The binder covers a patch of helix and loop on a bacterial YCII-related domain-containing protein. A neighbouring proline and phenylalanine give this surface some nonpolar character, while acidic, basic and polar residues make up most of the rest.

Target sequence: MPIATKYLFVVSMDVAKDKEALFNEVYDTEHVPLLKKVPGVHSVTRLKTEPAAFMLGGERKPLDGAGQASYVALYEIDSPDVLLSKEWAAAVEKGRWPTEVRPFTSNRRHVVRKVL

The starting design is a 76-residue minibinder that meets the target with its second and third helices: GEELYREVKRLEELVKGEGPEARGYPKAILEVLKREKDPEAARKEIAKLAKNYIKNSKGIEPSIRRSLERILELLQ

Computed backbone of the complex, before any changes:
């Protein structure tokens, strides 16, 4: 099964170019592992926006990602209440993320989507 | 300098009533001042942090905005 939970928490953001390597390191080695330990978080998949194109109405339509964040994280969660838990609140503030990474991010969006 | 440090400490006091995201900005600036030995690199990084606070906020308390603008002026 591609998505194992009824809810997906989608987090997207850009990061300052000179902090991109640190952003990916901290996200992969600290932030994701800490958040995966939160009860009700089943998986975290990180994505990078990719230039592409698709055919629509017989025309090639570019997908240049304008206005979209470069990085997306998909959290498979049991319910939106997971995001209000003490464990979530503690985990998001651990490690280097809050002071060395988060302040260098921008274009942040957070949305919960229900899997149909 | 000393004037910049004082203004960053003032910002830290001003954001105490704000959420954890907001409180992260003065902490990040203080960490740059401690860690970054190259003055030009430190200046650029601090400016980026101050600008990001303004950019990432949907409604910024006026005294906080003034403090951030003062920090940017001191970096000139």
């Amino acid at each position: 099964m591609p998505i194992a939970t009824k809810y997906l928490f989608v987090v997207s953001m850009d990061v300052a170019k000179d902090k991109e390597a640190l952003f990916n390191e901290v996200y992969d080695t600290e932030h994701v592992p800490l958040l995966k330990k939160v009860p009700g978080v089943h998986s975290v998949t990180r994505l990078k926006t990719e230039p592409a194109a698709f055919m629509l109405g017989g025309e090639r339509k570019p997908l240049d990602g304008a206005g979209q964040a470069s990085y997306v994280a998909l959290y498979e969660i049991d319910s939106p209440d997971v995001l209000l838990s003490k464990e979530w609140a503690a985990a998001v503030e651990k490690g280097r993320w809050p002071t060395e990474v988060r302040p260098f991010t921008s274009n942040r969006r957070h949305v919960v989507r229900k899997v149909l | 300098g000393e004037e910049l440090y004082r203004e960053v400490k003032r910002l830290e006091e001003l954001v105490k009533g704000e959420g954890p995201e907001a409180r992260g900005y003065p902490k990040a600036i203080l960490e740059v001042l401690k860690r970054e030995k190259d003055p030009e690199a430190a200046r650029k990084e601090i400016a980026k942090l101050a600008k990001n606070y303004i950019k990432n906020s949907k409604g910024i308390e006026p005294s906080i905005r003034r403090s951030l603008e003062r920090i940017l002026e001191l970096l000139q």

All structures and changes in binding described here are computed predictions, and none has been checked by measurement. Each design mutates the best binder so far, called the baseline.

## Design 1: K27N

K27, on binder helix 2, rests against target T99. Is the K27N variant a weaker or stronger partner for the target?

Result: Weaker, the prediction says. The variant has no reliable bound position, so its contacts are unknown. Asparagine may be too short to reach T99 as lysine does. The starting design remains the baseline.

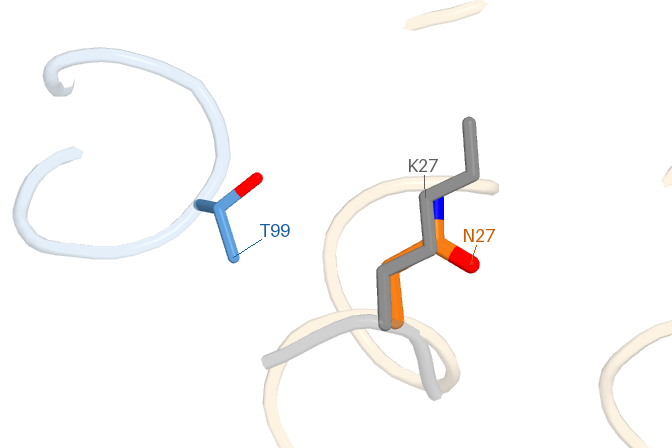
K27N beside target T99, with the old side chain in gray, the new one in orange and the target in blue. These views use one predicted model apiece and draw its polar contacts as dashes; the text goes by what most predictions agree on, which may be fewer bonds.

## Design 2: N52V

On binder helix 3, N52 hydrogen-bonds to the backbone of target P103. Is N52V likely to harm binding?

Result: Yes, it is predicted to be harmful, and the binder's placement becomes uncertain. Valine's side chain cannot form hydrogen bonds, so the mutation probably removes an anchor to the target's backbone. N52 stays.

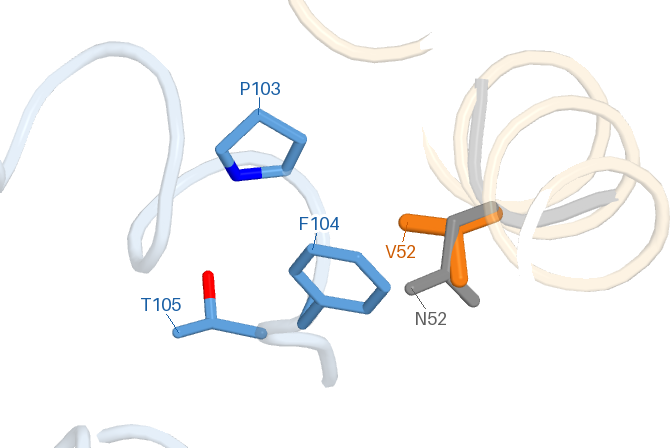
N52V, overlaid on the earlier design's pose, near target P103, F104 and T105.

## Design 3: L49F and K55L

Also on helix 3, L49 nestles against target P103 and F104, while K55 only grazes target S106. Does pairing L49F with K55L improve binding?

Result: No, it makes predicted binding worse, and no dependable complex emerges. Phenylalanine might crowd a spot that fits leucine, but the mutations arrive together, so neither can be singled out. Both are dropped.

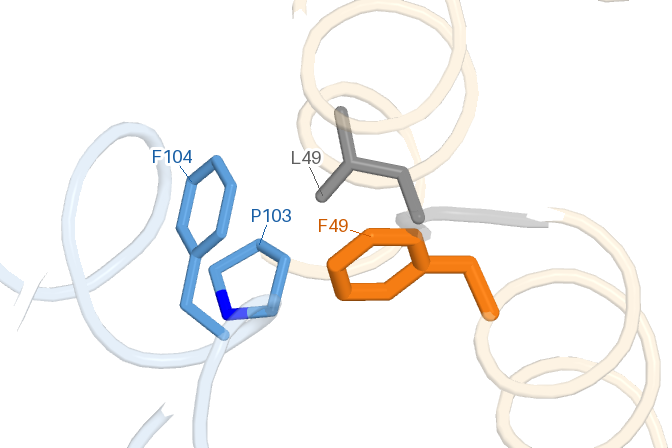
L49F next to target P103 and F104.

## Design 4: E21R

E21, on binder helix 2, forms a salt bridge with target R108. Does reversing its charge with E21R make a weaker or stronger partner?

Result: Weaker, it appears from the model, which cannot place the variant with confidence. The likely problem is that an attraction to R108 becomes a repulsion between arginines. E21 is retained.

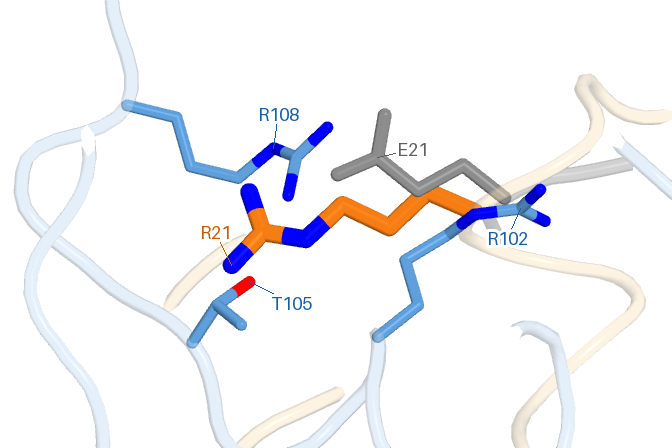
E21R with target R102, T105 and R108.

## Design 5: N56R

Binder N56, on helix 3, makes a hydrogen bond to the backbone of target T105. Is N56R likely to hurt binding?

Result: Yes, a loss is predicted, so the baseline holds. There is no trustworthy structure to inspect, but a long, positive side chain may be unwelcome beside a target loop that already carries R108.

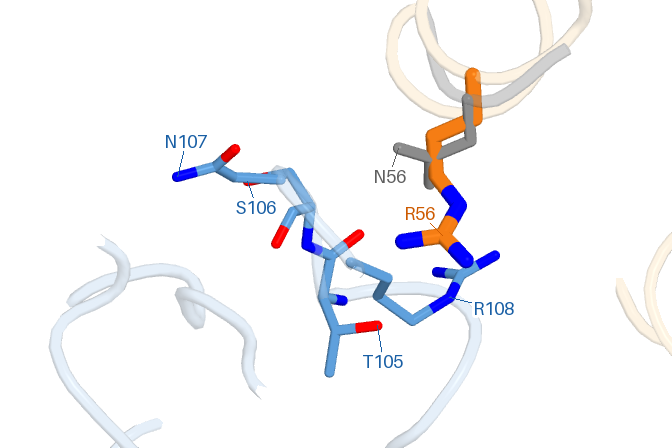
N56R, superimposed on the earlier design's pose, along target T105 to R108.

## Design 6: K44R and N56E

K44, on helix 3, has no consistent contact with the target, while N56 bonds to the backbone of target T105. Do K44R and N56E together improve binding?

Result: Yes, predicted binding improves, and both enter the baseline. E56 lies against target S106 and hydrogen-bonds to the backbone of N107, while R44 finds no regular partner in this structure. The new loop contacts could help, but the gain can only be assigned to the pair.

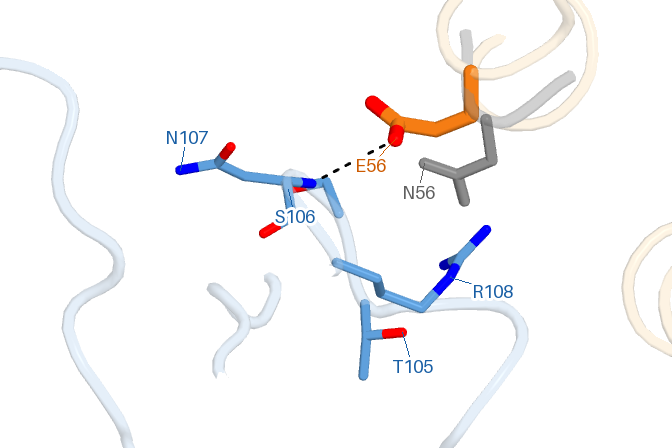
N56E beside target T105, S106, N107 and R108.

## Design 7: G24Y and E56N

G24, on helix 2, lightly brushes target P98 and P103, and E56 contacts target S106 and N107. Is a variant with G24Y and E56N a weaker or stronger partner?

Result: Much weaker, by prediction, with no clear bound arrangement. Either the bulk of tyrosine or the return to asparagine could contribute, and this design cannot separate them. Neither is kept.

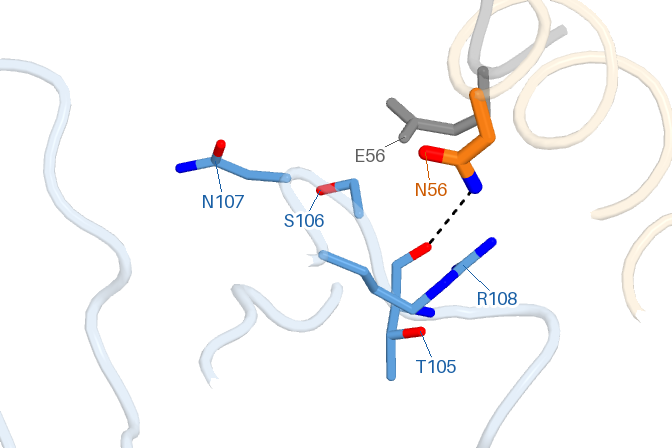
E56N alongside the target loop from T105 to R108.

## Design 8: G24Y

This time E56 stays, and only the binder glycine near target P98 and P103 changes. Is G24Y alone likely to be harmful?

Result: Yes, it is expected to be very harmful, and the binder again cannot be reliably positioned. Tyrosine is therefore enough to cause a large computed loss. Glycine, having no side chain, probably lets helix 2 approach more closely than an aromatic ring allows. G24 stays.

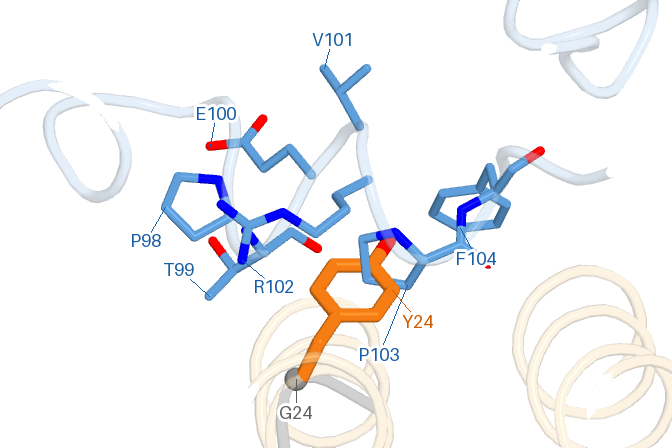
G24Y, placed on the earlier design's pose, with target residues P98 through F104.

## Design 9: Y25K

Next along helix 2, Y25 leans on target P103. Does Y25K improve binding?

Result: No, modelled binding is far worse, and the geometry of the complex is unresolved. Aromatic rings tend to sit well against proline, and a flexible, charged lysine is presumably a poor substitute, especially near target R102 and R108. The baseline keeps Y25.

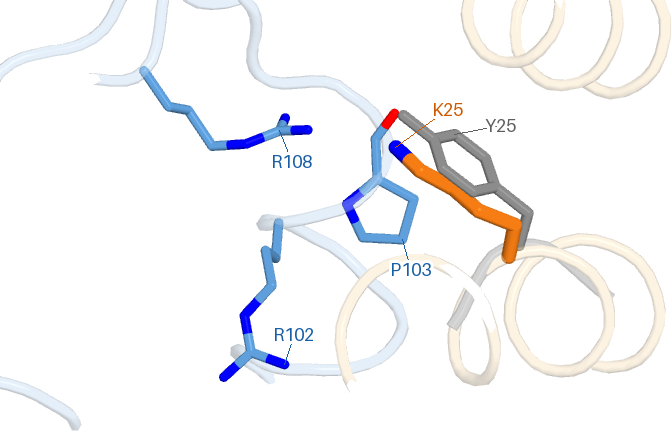
Y25K, overlaid on the earlier design's pose, near target R102, P103 and R108.

## Design 10: E45Q

E45, on binder helix 3, forms a salt bridge with target K19 but also sits near the like charge of target D18. Is the E45Q variant a weaker or stronger partner?

Result: Stronger, according to the prediction, and it becomes the baseline. Q45 rests against target K19 and F104. Binder K27 picks up contact with target T99, and binder K48 trades its salt bridge to D18 for contact with A16. A neutral amide plausibly relieves the repulsion from D18 while keeping glutamate's shape.

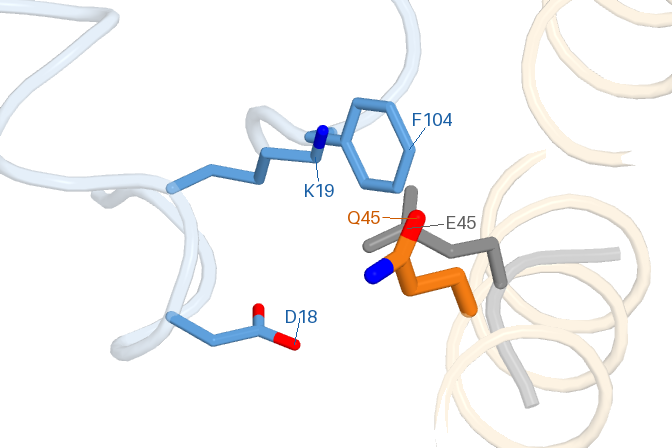
E45Q among target D18, K19 and F104.

## Design 11: E21M

Binder E21 still pairs with target R108. Is E21M, which removes the charge, likely to harm binding?

Result: No, it is predicted to be roughly neutral. M21 lies along target R102 and R108, while binder P20 gains contact with target E93 and binder E56 with R108. Packing against the arginines may make up for the lost salt bridge. With no clear gain, the baseline keeps E21.

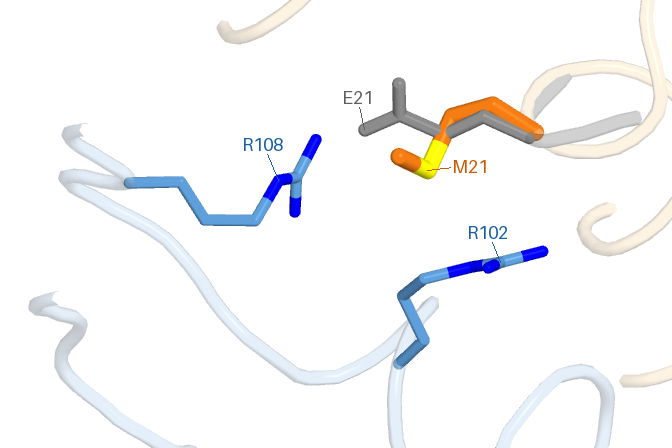
E21M beside target R102 and R108.

## Design 12: K48F

K48, on helix 3, now touches target A16. Does K48F improve binding?

Result: Yes, the predicted improvement is large, and F48 joins the baseline. Its ring contacts both A16 and F104 on the target, and binder Q45 now touches and hydrogen-bonds to target D18. Phenylalanine probably covers this nonpolar spot better than lysine, without bringing a charge into it.

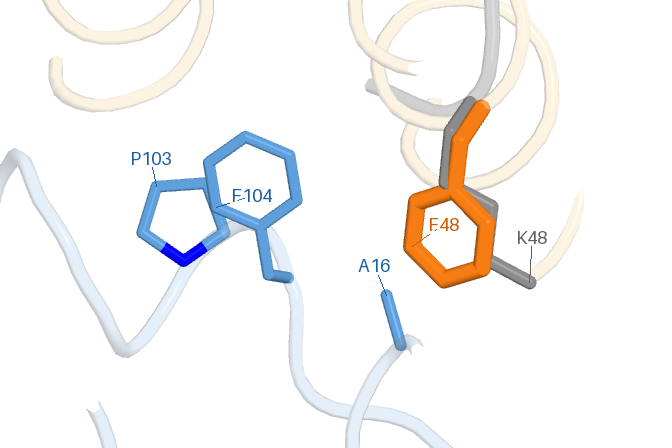
K48F with target A16, P103 and F104.

## Design 13: E31T

E31, on binder helix 2, sits close to another negative residue, target E100. Is the E31T variant a weaker or stronger partner?

Result: Stronger, the model suggests, and the mutation is carried forward. T31 hardly reaches E100, but binder R35 now forms a salt bridge with that glutamate. The benefit seems to come from removing a repulsion and letting a neighbour pair up.

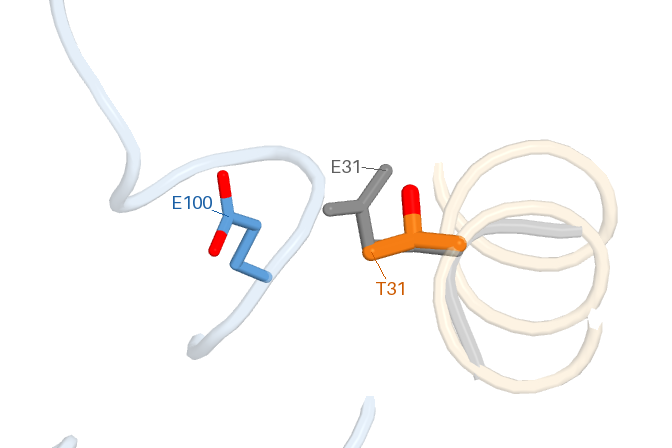
E31T near target E100.

## Design 14: F48K

Binder F48 sits against target A16 and F104. Is restoring lysine with F48K likely to be harmful in this baseline?

Result: Yes, the computed loss is large. K48 touches A16 and forms a salt bridge with target D18, but no longer contacts F104. Binder R44 loses the salt bridge it has by now formed with D18, and Q45 also lets go of D18. The new charge pair apparently cannot replace the ring and the contacts around it, so F48 stays.

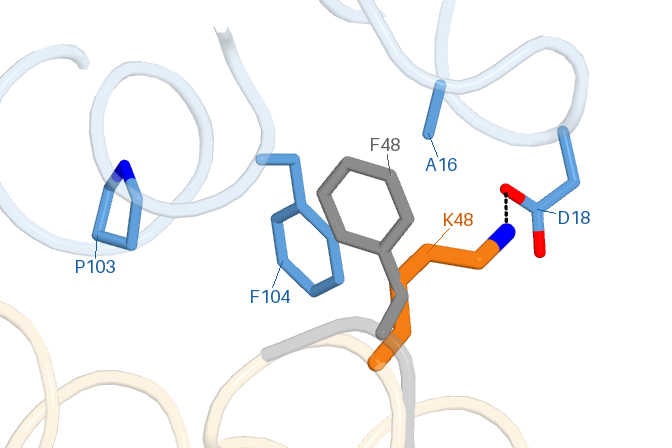
F48K with target A16, D18, P103 and F104.

## Design 15: E56S

In the baseline, binder E56 rests on target S106. Does shortening it with E56S improve binding?

Result: No, predicted binding is about the same, and E56 remains. Serine makes no lasting contact with the target, which suggests that the glutamate contributes little here. That is another reason not to credit N56E alone for the gain in design 6.

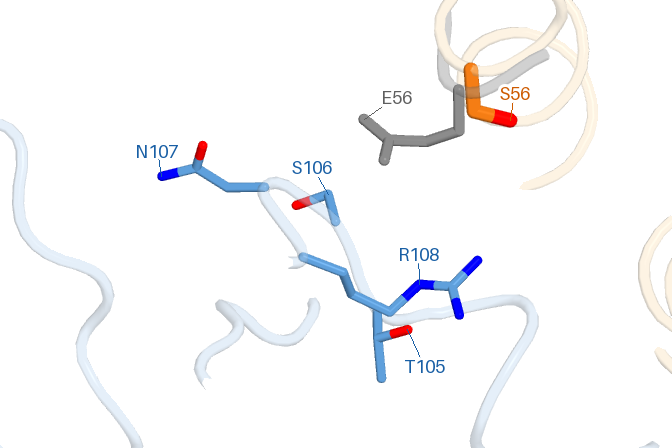
E56S next to target T105, S106, N107 and R108.

## Design 16: A28L and R44A

A28, on helix 2, tucks against target P103. R44, on helix 3, lies against target D18 and forms a salt bridge with it. Do A28L and R44A make a weaker or stronger partner?

Result: Far weaker, in the prediction, and both are discarded. L28 reaches target T99, E100, P103 and F104, while A44 has no stable contact. Binder R35 loses its bridge to E100, and Q45 leaves D18 to hydrogen-bond with target K19. Crowding at 28 and the missing arginine at 44 are both plausible causes.

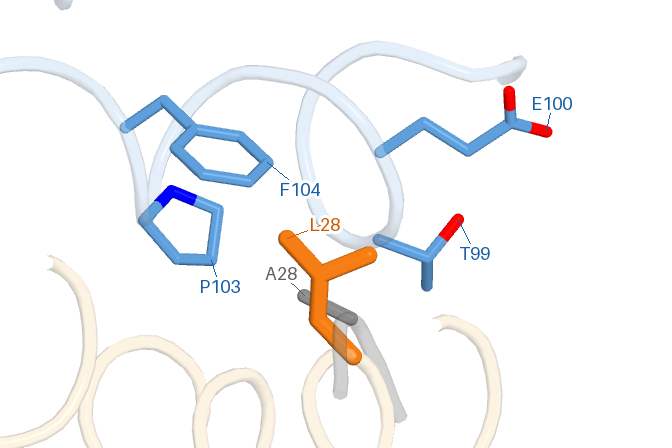
A28L among target T99, E100, P103 and F104.

## Design 17: A28Y

Here only binder A28, the alanine against target P103, changes. Is A28Y likely to harm binding?

Result: Yes, severe harm is predicted. Y28 touches target T99 and P103, but binder E21, Y25 and K27 lose their packing against R102, P103 and T99, respectively. The large ring seems to prop helix 2 away from the surface. The baseline is unchanged.

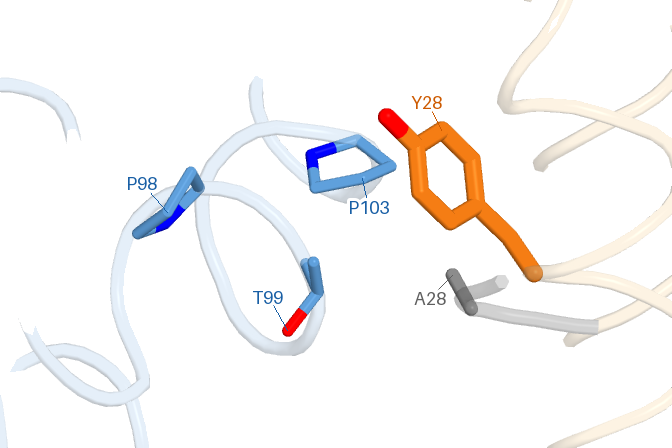
A28Y beside target P98, T99 and P103.

## Design 18: A28I

Isoleucine is a smaller, branched replacement for the same alanine beside target P103. Does A28I improve binding?

Result: No, it makes computed binding much worse. I28 meets target P103 and F104, yet binder E21 no longer rests on R102, K27 leaves T99, and R35 loses its bridge to E100. Every larger residue tried here comes with lost contacts elsewhere on helix 2, which points to a lack of room. A28 stays.

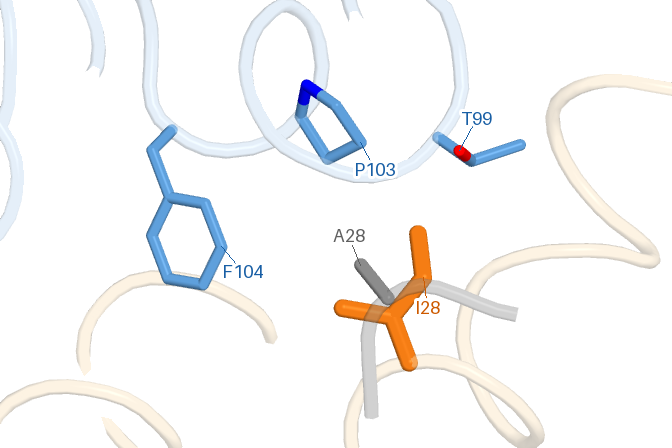
A28I near target T99, P103 and F104.

## Design 19: Q45K

Binder Q45 hydrogen-bonds to target D18 and lies against both D18 and F104. Is the Q45K variant a weaker or stronger partner?

Result: Weaker, by prediction, so Q45 is kept. K45 still touches F104 but loses D18, despite their opposite charges. Repulsion from target K19 may be responsible. With an acid and a base side by side on the target, neutral glutamine fares better than either charge tried.

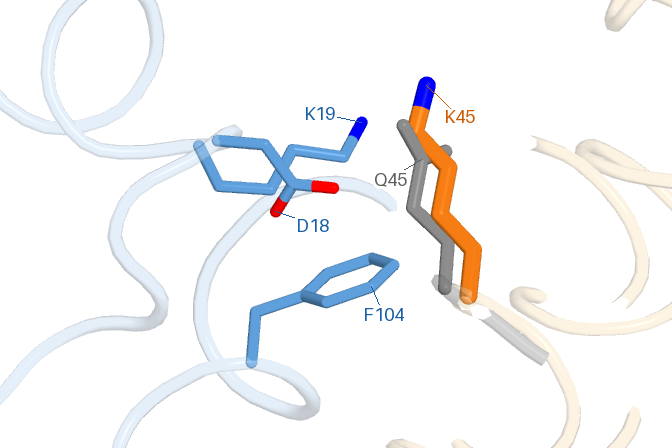
Q45K with target D18, K19 and F104.

## The best design

Design 13 ranks highest and is predicted to bind far better than the start. It carries E31T, K44R, Q45 in place of E45, K48F and N56E, and its interface is modelled with confidence.

Final sequence: GEELYREVKRLEELVKGEGPEARGYPKAILTVLKREKDPEAARRQIAFLAKNYIKESKGIEPSIRRSLERILELLQ

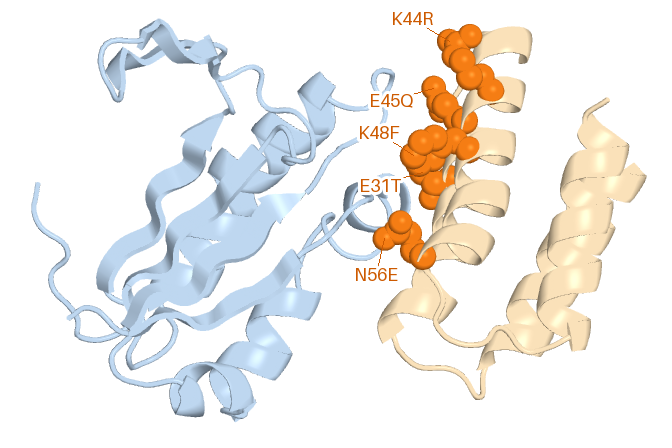
The whole final complex, with the target in pale blue, the binder in pale orange and the side chains that differ from the start as orange spheres.

## What this target wants from a binder

The predictions favor nonpolar cover over target P103 and F104. Binder Y25 and A28 sit on the proline, L49 spans both residues, and F48 links F104 with target A16. Aromatic rings suit positions 25 and 48, where lysine brings large predicted losses. Nearby, the models prefer a long K27 against target T99 and an N52 that can hydrogen-bond to the backbone of target P103 and T105.

Around that centre, they favor matching the local charges. Neutral T31 and positive R35 suit target E100, while neutral, polar Q45 suits the target's D18 and K19. Binder R44 also pairs with D18, though its own contribution is never isolated. Facing target R108, position 21 accepts glutamate or methionine, and position 56 does about as well with serine as with glutamate.

The predictions argue against arginine at binder positions 21 and 56, an acid at 31, and either charge at 45. They argue strongly against bulk at 24 and 28, where glycine and alanine appear to let helix 2 lie close enough for its other side chains to reach the target.